# Fitting a minibinder to an ECF sigma factor

A lone tryptophan, set in a loop, stands out in a binding site otherwise built from helices. It belongs to the target, an ECF-subfamily RNA polymerase sigma-70 factor from Bacillota.

Target sequence: MEQSIISLIQQATKGDSTAYKELFLQYQAMIYRTAYIYVNNEQDALDIVQETAYRSLLNIHRLKNPEYFKSWLIKITINCAIDFLRKRKHTTTSFLNEWDMKEYDPDVALSVSLLELVQKSLDEKEKSVVLLKYYYDYTLPVIAEILDLPLNTVKTILYRALKRLRVNVMEGSLYGE

The binder has 63 residues, forms three helices and starts as: MRFLRRFRRFFSRGSGSSKGREKEKVLEDIAKSAEDLAEFFTGTSPRSYYSPLLESLKFILIR

Modelled complex:
């Protein structure tokens, strides 16, 4: 981690709001891409970015070790995304803008891409483990710390996620029918 | 605007102090930056910025 980033983190943990802003803006694209995996929707991902900014601003003073800032921020992002999905699941009684539902692009439905399989076939924990392992290249022990899960549980989740993806790839659009 | 309602929640908690207004301004600046970022990503395929994930999965799943 660059010394300039470490300095910003240290200033932000002491309550420097300008340092916090500069720091968050450098990670904002990462946060957006992380959120988008869960929601596959621009406006929902933007809502998650803003909730992440709110929660991290309020809690950065509790960060003990600046070296963990990135993983700490990713953890907050994942928690915000999961909270968003659970709230949407409980409060949505119909499809989003069912009356205003635009033409869903059927070309995507002709062949389900691997990205769509990750987004549609994996549960929340499976998505999180796959994202942290293969997008962020974290080790399983670190993933266990980020998700607050036992290491053996993370291993089981990863195995289950890969098995589910393999089944869908073998029977699905990546091989055609 | 959905973002303005979230800022209103923060405003009601901030009590109007100098530190509260400073945090308020920070969140407003982040919201504007996030909208600009999302416009950039709208012009870019999601597959292009998830390529490392997709290539790793392809290697693992199709062997």
């Amino acid at each position: 981690m660059e010394q300039s980033i470490i300095s910003l983190i240290q200033q932000a943990t002491k309550g420097d709001s300008t340092a916090y802003k500069e720091l968050f803006l450098q990670y904002q694209a990462m946060i957006y891409r992380t959120a988008y995996i869960y929601v596959n929707n621009e406006q929902d991902a933007l809502d998650i970015v803003q909730e992440t900014a709110y929660r991290s601003l309020l809690n950065i003073h509790r960060l003990k070790n600046p070296e963990y800032f990135k993983s700490w921020l990713i953890k907050i992002t994942i928690n915000c995304a999961i909270d968003f999905l659970r709230k949407r699941k409980h409060t949505t009684t119909s499809f989003l803008n069912e009356w205003d539902m635009k033409e869903y692009d059927p070309d995507v439905a002709l062949s389900v891409s691997l990205l769509e399989l990750v987004q549609k076939s994996l549960d929340e924990k499976e998505k999180s483990v796959v994202l942290l392992k293969y997008y962020y290249d974290y080790t399983l022990p670190v993933i266990a710390e980020i998700l607050d899960l036992p290491l053996n549980t993370v291993k089981t989740i990863l195995y289950r996620a890969l098995k589910r993806l393999r089944v869908n790839v073998m029977e699905g659009s990546l091989y055609g029918e | 605007m959905r973002f303005l309602r979230r800022f209103r929640r923060f405003f009601s908690r901030g009590s109007g102090s100098s530190k509260g207004r400073e945090k308020e301004k920070v969140l407003e600046d982040i919201a504007k930056s996030a909208e600009d970022l999302a416009e950039f990503f709208t012009g870019t395929s999601p597959r292009s910025y998830y390529s490392p994930l997709l290539e790793s999965l392809k290697f693992i799943l199709i062997r």

All structures and binding effects here are computed predictions, with no experimental measurement behind them. Each variant makes swaps in the running best, and these carry forward only if predicted binding improves. Target residues are labelled as such, and all others are the binder's.

## Helix 2 and its neighbours

Is Asp29→Tyr + Ile30→Leu better, worse or a tie?

Result: A predicted tie. In helix 2, Tyr29 gives up aspartate's salt bridge to target Lys21 but still lies against it and reaches target Leu25. Leu30 stays on target Phe24, trading target Ala53 for Tyr20, Lys21 and Leu25. Arg6 also loses its salt bridge to target Glu51, so new packing may be offsetting lost charge pairing.

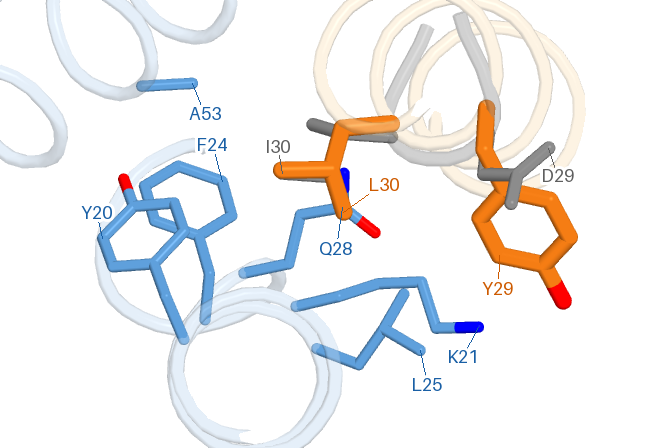
Ile30→Leu and Asp29→Tyr, with old side chains gray, new ones orange and target residues, including Lys21, Phe24 and Leu25, blue. Each close-up shows one of several predicted models, with close polar atoms joined by dashes; the discussion ignores those that don't recur across predictions.

True or false: Ala34→Val + Lys58→Tyr weakens binding?

Result: False; predicted binding barely shifts. Both original side chains only graze the target. Val34 in helix 2 now rests against target Leu46 and Gln50, and Tyr58 in helix 3 against target Leu114 and Glu177. Elsewhere, Tyr50 gains a hydrogen bond to the backbone of target Ile37, while Ile30 loses its backbone bond to target Gln28.

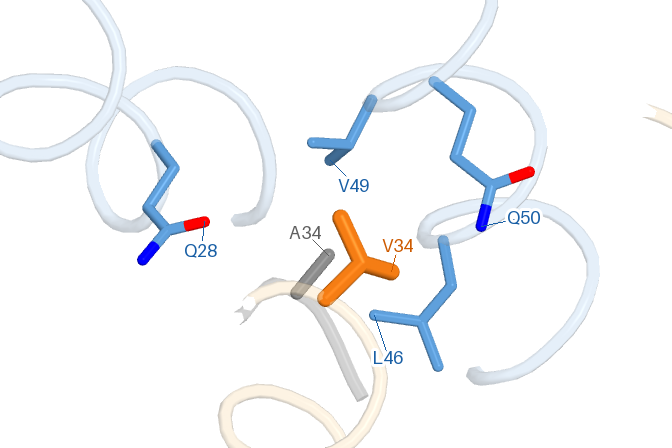
Ala34→Val beside target Leu46, Val49 and Gln50.

What happens to binding with Leu37→Phe + Leu53→Asp?

Result: It is predicted to fall sharply, and the binder cannot be placed reliably. Before the swaps, Leu37 sits against target Gln28, Ala29 and Tyr32, and Leu53 in helix 3 against target Tyr134 and Tyr135. A rigid ring may crowd the first spot, or a carboxylate may be costly to bury in the second.

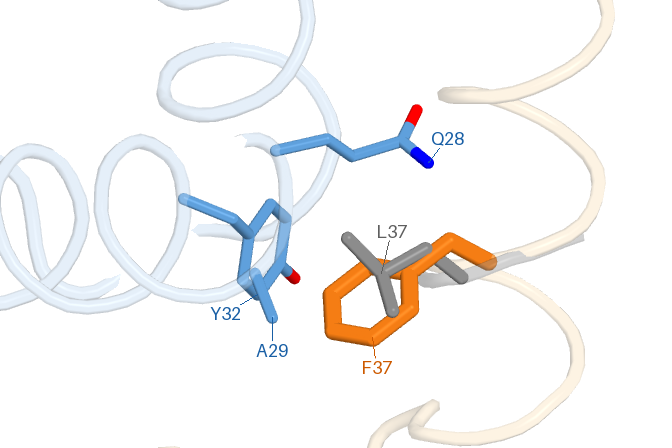
Leu37→Phe with target Gln28, Ala29 and Tyr32.

Say we make Phe7→Met + Val26→Ser: gain, loss or no real change?

Result: A predicted loss. Phe7 in helix 1 only brushes target Gln50, whereas Val26 in helix 2 nestles against target Ser17, Tyr20 and Lys21. Small, polar serine may cover that patch poorly, but the variant's pose is uncertain and neither swap is tested alone.

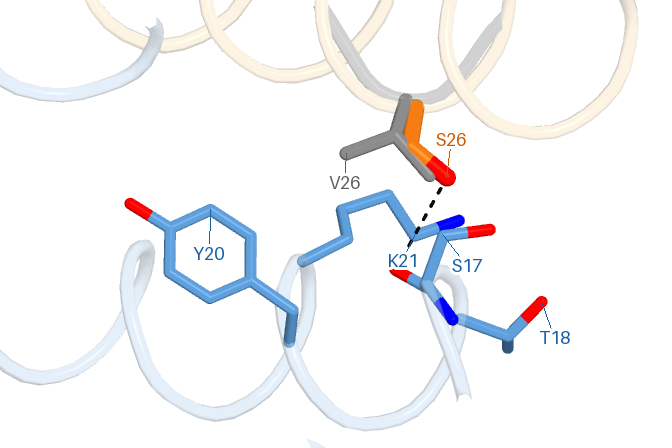
Val26→Ser near target Ser17, Tyr20 and Lys21.

Does Arg13→Gln + Glu22→Asp give a stronger binder than the running best, or a weaker one?

Result: Neither; predicted binding is equivalent. Position 13 in helix 1 has no lasting target contact with either side chain. In helix 2, Glu22 leans on target Ser17, which the shorter Asp22 only skims, suggesting that this contact matters little.

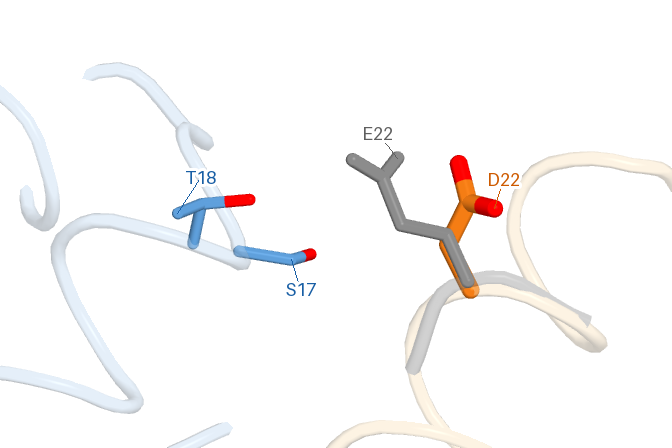
Glu22→Asp beside target Ser17 and Thr18.

## Around target Arg33

How would you tag Tyr49→Val + Ile60→Leu: better, worse or tie?

Result: Tie, as modelled. In helix 3, Val49 meets target Arg33 as tyrosine does. Leu60 preserves isoleucine's contacts with target Tyr134 and Leu162, along with its backbone hydrogen bond to target Arg166. Packing elsewhere is reshuffled, but both positions seem to tolerate a change of shape.

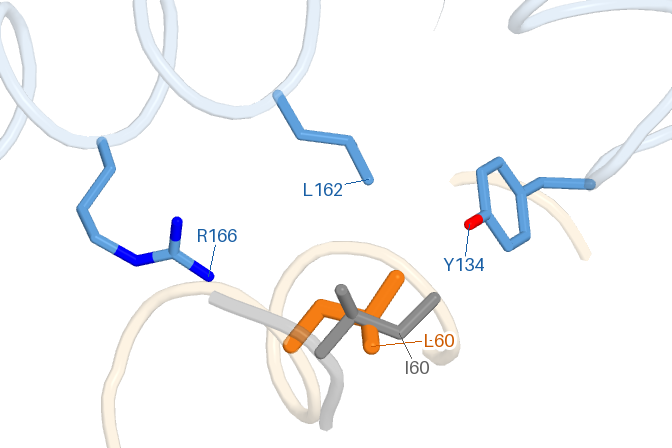
Ile60→Leu among target Tyr134, Leu162 and Arg166.

True or false: Phe41→Asp + Tyr50→Phe makes a weaker binder?

Result: False; computed binding hardly moves. Asp41 in helix 2 abandons phenylalanine's contacts with target Ala29, Tyr32 and Arg33. Phe50 in helix 3 loses tyrosine's hydrogen bond to the backbone of target Arg33, yet stays among target Arg33, Ile37, Leu115 and Tyr135. The lost interactions look dispensable, though new helix 1 contacts with target Asp47 and Tyr54 may compensate.

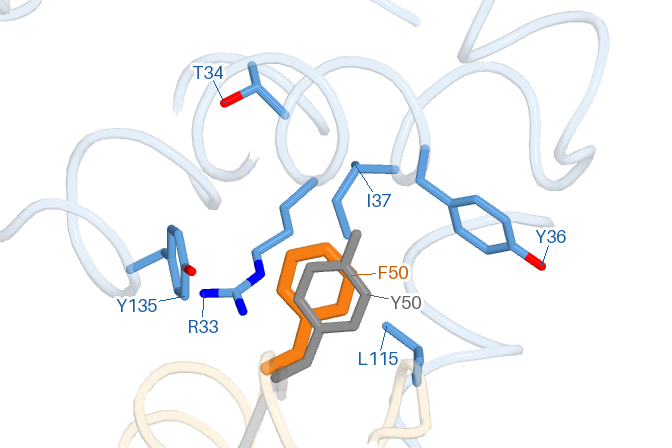
Tyr50→Phe among target Arg33, Ile37, Leu115 and Tyr135.

What does Tyr49→Lys + Tyr50→Lys do to binding?

Result: Predicted binding drops steeply, leaving no dependable pose. The swaps replace rings that rest on target Arg33 with positive charges that could repel it. Lysine also seems a poor substitute for Tyr50 against the nonpolar surfaces of target Ile37 and Leu115, although either swap could be responsible.

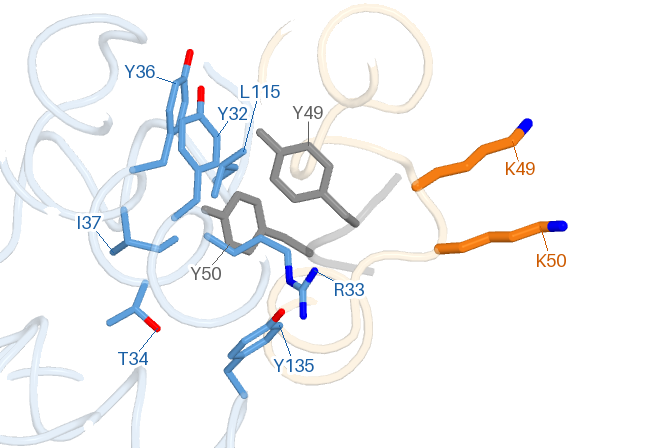
Tyr50→Lys and Tyr49→Lys, laid onto the earlier design's pose, near target Arg33, Ile37 and Tyr135.

## The helices bearing target Gln28 and Gln50

Suppose we introduce Ile30→Leu + Ile62→Phe: gain, loss or no real change?

Result: A predicted gain, making this the running best. Leu30 leaves target Ala53 for target Lys21 and Leu25, keeping target Phe24 and the backbone bond to target Gln28. In the binder's tail, Ile62 has no stable partner, but Phe62 reaches target Leu110 and Val169. Added hydrophobic contact plausibly outweighs the loss of Arg6's salt bridge to target Glu51. Leu30 also appears in an earlier tie, which hints at Phe62 without isolating it.

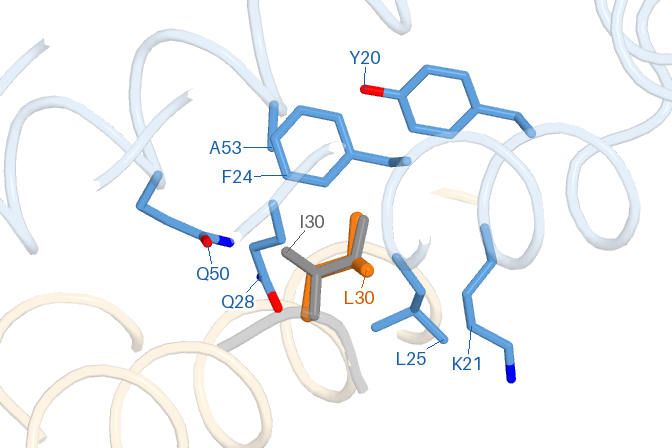
Ile30→Leu with target Lys21, Phe24, Leu25 and Ala53.

Which describes Arg2→Gln + Leu30→Tyr: stronger or weaker than the running best?

Result: Far weaker, by prediction, with no trustworthy placement. Gln2 in helix 1 lacks the charge that pairs Arg2 with target Asp47. Tyrosine may also be too bulky for leucine's place among target Lys21, Phe24 and Leu25.

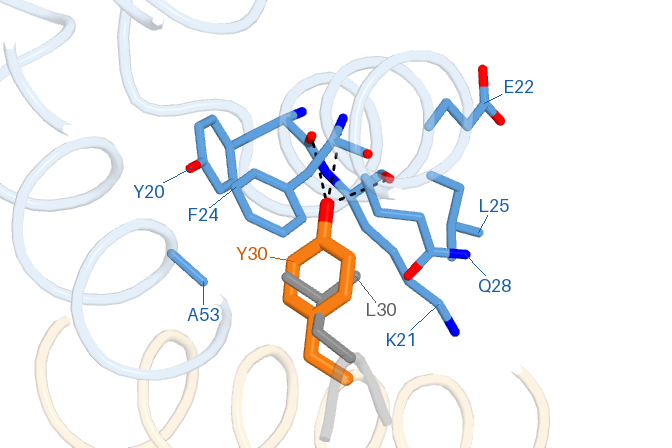
Leu30→Tyr beside target Lys21, Phe24, Leu25 and Gln28.

Better, worse or tie for Phe7→Leu + Leu37→Val?

Result: Better, as computed, and both swaps carry forward. Phe7 by now touches target Gln50 and Tyr54, and Leu7 keeps only the tyrosine. Position 37 shifts from target Gln28 and Ala29 to target Ala29 and Tyr32. Arg6 regains its salt bridge to target Glu51 as Arg2 loses its own to target Asp47. Smaller nonpolar side chains may let the helices settle more comfortably.

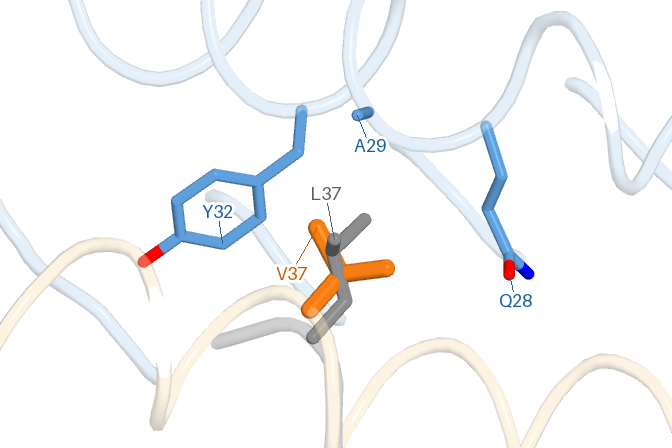
Leu37→Val against target Gln28, Ala29 and Tyr32.

True or false: Ala34→Leu + Arg47→Lys weakens binding?

Result: True, and the predicted loss is large. Leu34 presses on target Leu46 and Val49, which alanine only grazes, but its neighbours let go: Leu30 loses its backbone bond to target Gln28, Val37 leaves target Ala29, and Ala38 leaves target Tyr32. Leucine may wedge helix 2 outward where the smaller valine is tolerated. In helix 3, Lys47 also surrenders arginine's packing against target Val108 and Ser111.

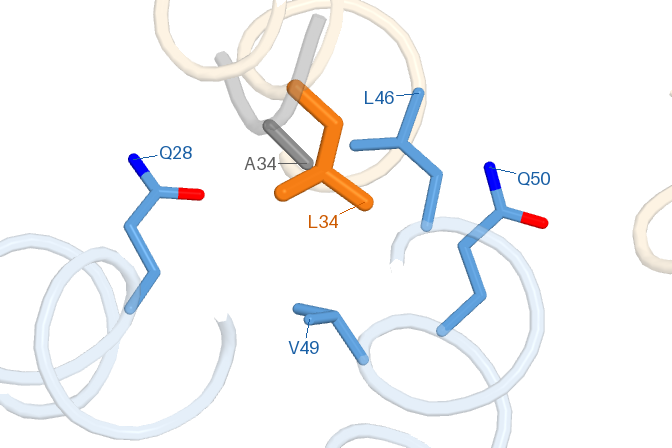
Ala34→Leu near target Gln28, Leu46 and Val49.

Where does binding go with Phe3→Ala + Tyr49→Arg?

Result: Up, by prediction, so this becomes the running best. Ala3 keeps target Gln50 but sheds the ring's contacts with target Glu51 and Tyr54. Arg49 only skims target Arg33, where tyrosine rests more fully. These local losses do not explain the gain. Changes elsewhere might: Arg47 forms a salt bridge with target Asp107, Pro46 meets target Val112, and Phe62 reaches target Leu114.

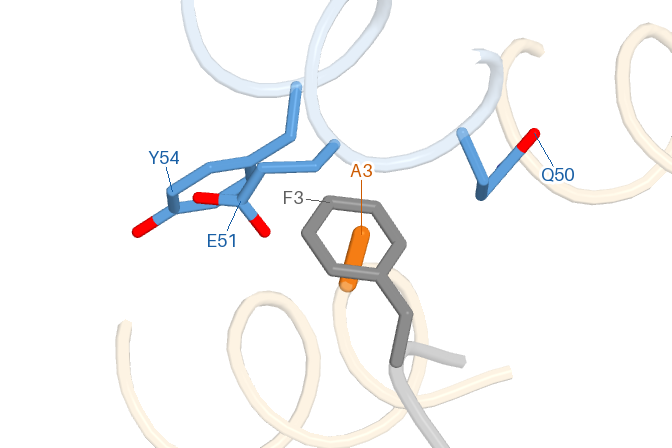
Phe3→Ala, with the old binder laid onto the new pose, beside target Gln50, Glu51 and Tyr54.

Say we build in Leu30→Glu + Ala31→Tyr: gain, loss or no real change?

Result: A large predicted loss, with the pose left unresolved. Glu30 puts a charge where leucine covers target Phe24 and Leu25, and Tyr31 adds a large ring where alanine just reaches target Gln50. Charge burial, crowding or both could unseat helix 2.

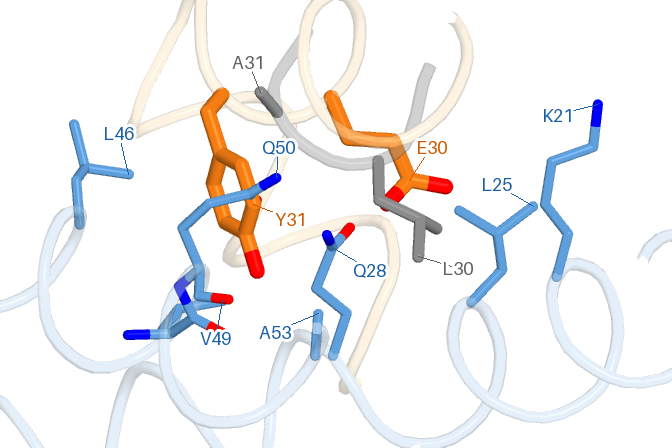
Leu30→Glu and Ala31→Tyr, laid onto the earlier design's pose, near target Leu25, Gln28 and Gln50.

## Helix 3 and the patch around target Tyr54

Is Arg6→Glu + Tyr50→His a stronger binder than the running best, or a weaker one?

Result: A much weaker one, as modelled. Arg6 pairs with target Glu51 and lies on target Tyr54, whereas Glu6 holds neither, perhaps repelled by the like charge. Smaller, more polar His50 keeps target Ile37 but loses target Arg33, Leu115 and Tyr135. Further along helix 3, Leu54 and Leu57 slip off target Leu114 and Leu165, respectively.

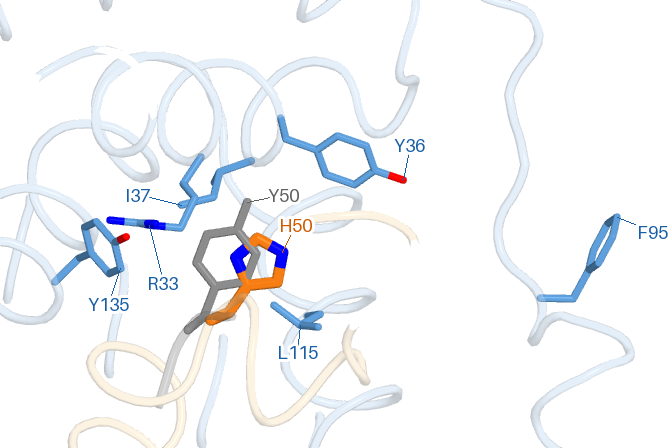
Tyr50→His among target Arg33, Ile37, Leu115 and Tyr135.

Which tag fits Lys58→Glu + Ile60→Leu: better, worse or tie?

Result: A computed tie. Glu58 still touches target Leu110 and Leu114 but lacks lysine's salt bridge to target Asp107 and hydrogen bond to target Ser111. Leu60 keeps target Tyr134 and Arg166 while losing target Leu162. New salt bridges from Arg2 to target Asp44 and Asp47 may balance these losses.

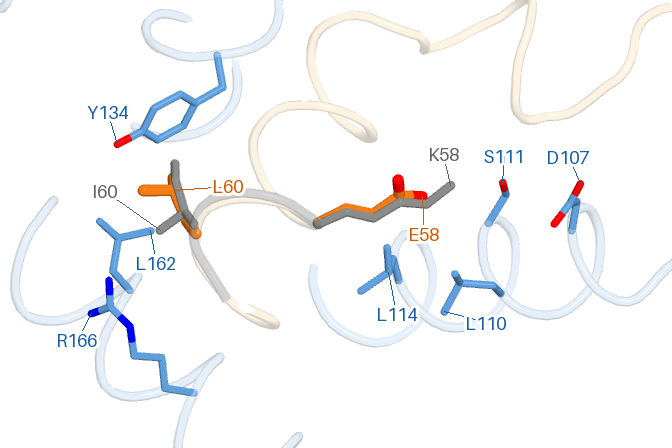
Lys58→Glu and Ile60→Leu with target Asp107, Ser111, Tyr134 and Leu162.

True or false: Arg6→Lys + Leu54→Tyr makes a weaker binder?

Result: True; predicted binding weakens. Lys6 conserves the charge yet loses hold of target Glu51 and Tyr54, perhaps for want of arginine's reach and flat tip. Tyr54 in the binder keeps leucine's contacts with target Ser111 and Leu114 but not Leu115. Its bulk may shift helix 3, since Arg47 and Lys58 both lose their salt bridges to target Asp107.

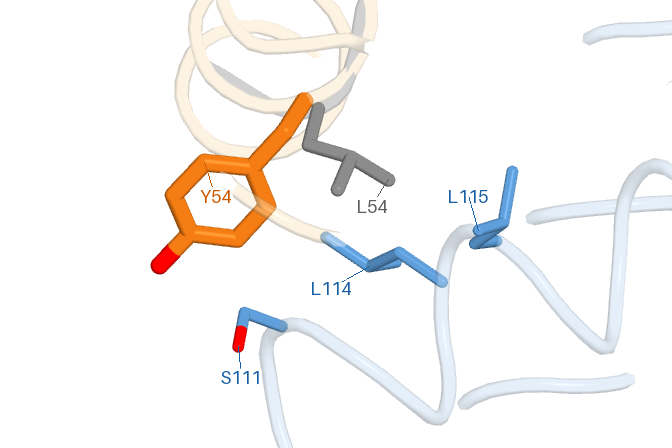
Leu54→Tyr beside target Ser111, Leu114 and Leu115.

What happens to binding with Lys23→Tyr + Leu27→Met?

Result: It is expected to stay put. In helix 2, Tyr23 keeps lysine's contact with target Leu57 and adds target Ser17 and Leu58. Met27 takes leucine's place on target Ala53, Tyr54 and Leu57 and adds packing against target Gln50. The broader contact brings no clear benefit, so neither swap is kept.

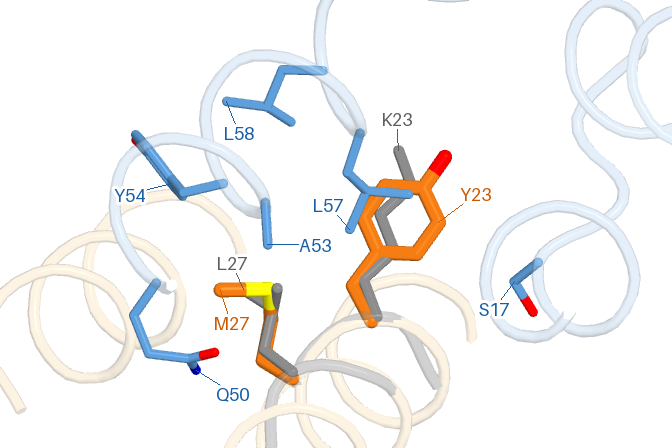
Leu27→Met and Lys23→Tyr near target Gln50, Tyr54, Leu57 and Leu58.

## The whole interface

The overall best carries Phe3→Ala + Phe7→Leu + Ile30→Leu + Leu37→Val + Tyr49→Arg + Ile62→Phe. It is predicted to bind far better than the starting design, and its interface is modelled with confidence.

Final sequence: MRALRRLRRFFSRGSGSSKGREKEKVLEDLAKSAEDVAEFFTGTSPRSRYSPLLESLKFILFR

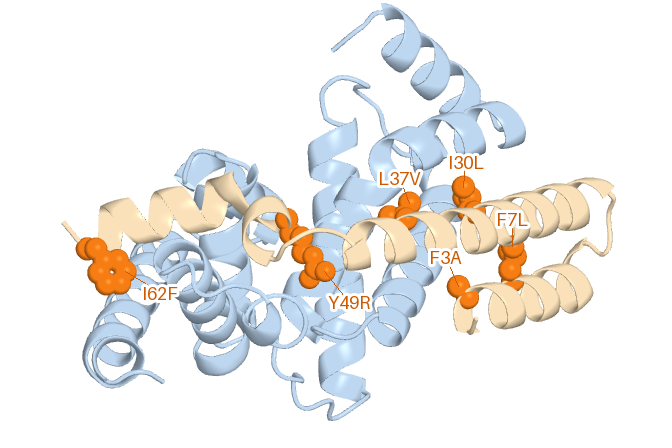
The final complex, with the target pale blue, the binder pale orange and side chains that differ from the start as orange spheres.

Because swaps come in pairs, preferences at single positions are inferences. Along helix 2, the predictions favor modest nonpolar side chains: Val26 by target Tyr20, leucine or methionine at 27, Leu30 on target Phe24 and Leu25, and Val37 by target Tyr32. They favor alanine at 31 and alanine or valine at 34. In helix 1, they favor Arg6 pairing with target Glu51, with no need for rings at 3 or 7.

In helix 3, the predictions favor tyrosine or phenylalanine at 50, set among target Arg33, Ile37, Leu115 and Tyr135. Leucines at 53, 54, 57 and 61 continue the hydrophobic face, and Phe62 extends it to target Leu110 and Val169. Arg47 and Lys58 complement target Asp107, though the lysine appears replaceable.

The changes to avoid are those seen in predicted losses: large side chains at 30, 31, 34, 37 or 54, polar or charged ones at 26, 30, 50 or 53, and replacement of Arg6 or Arg47, even by lysine.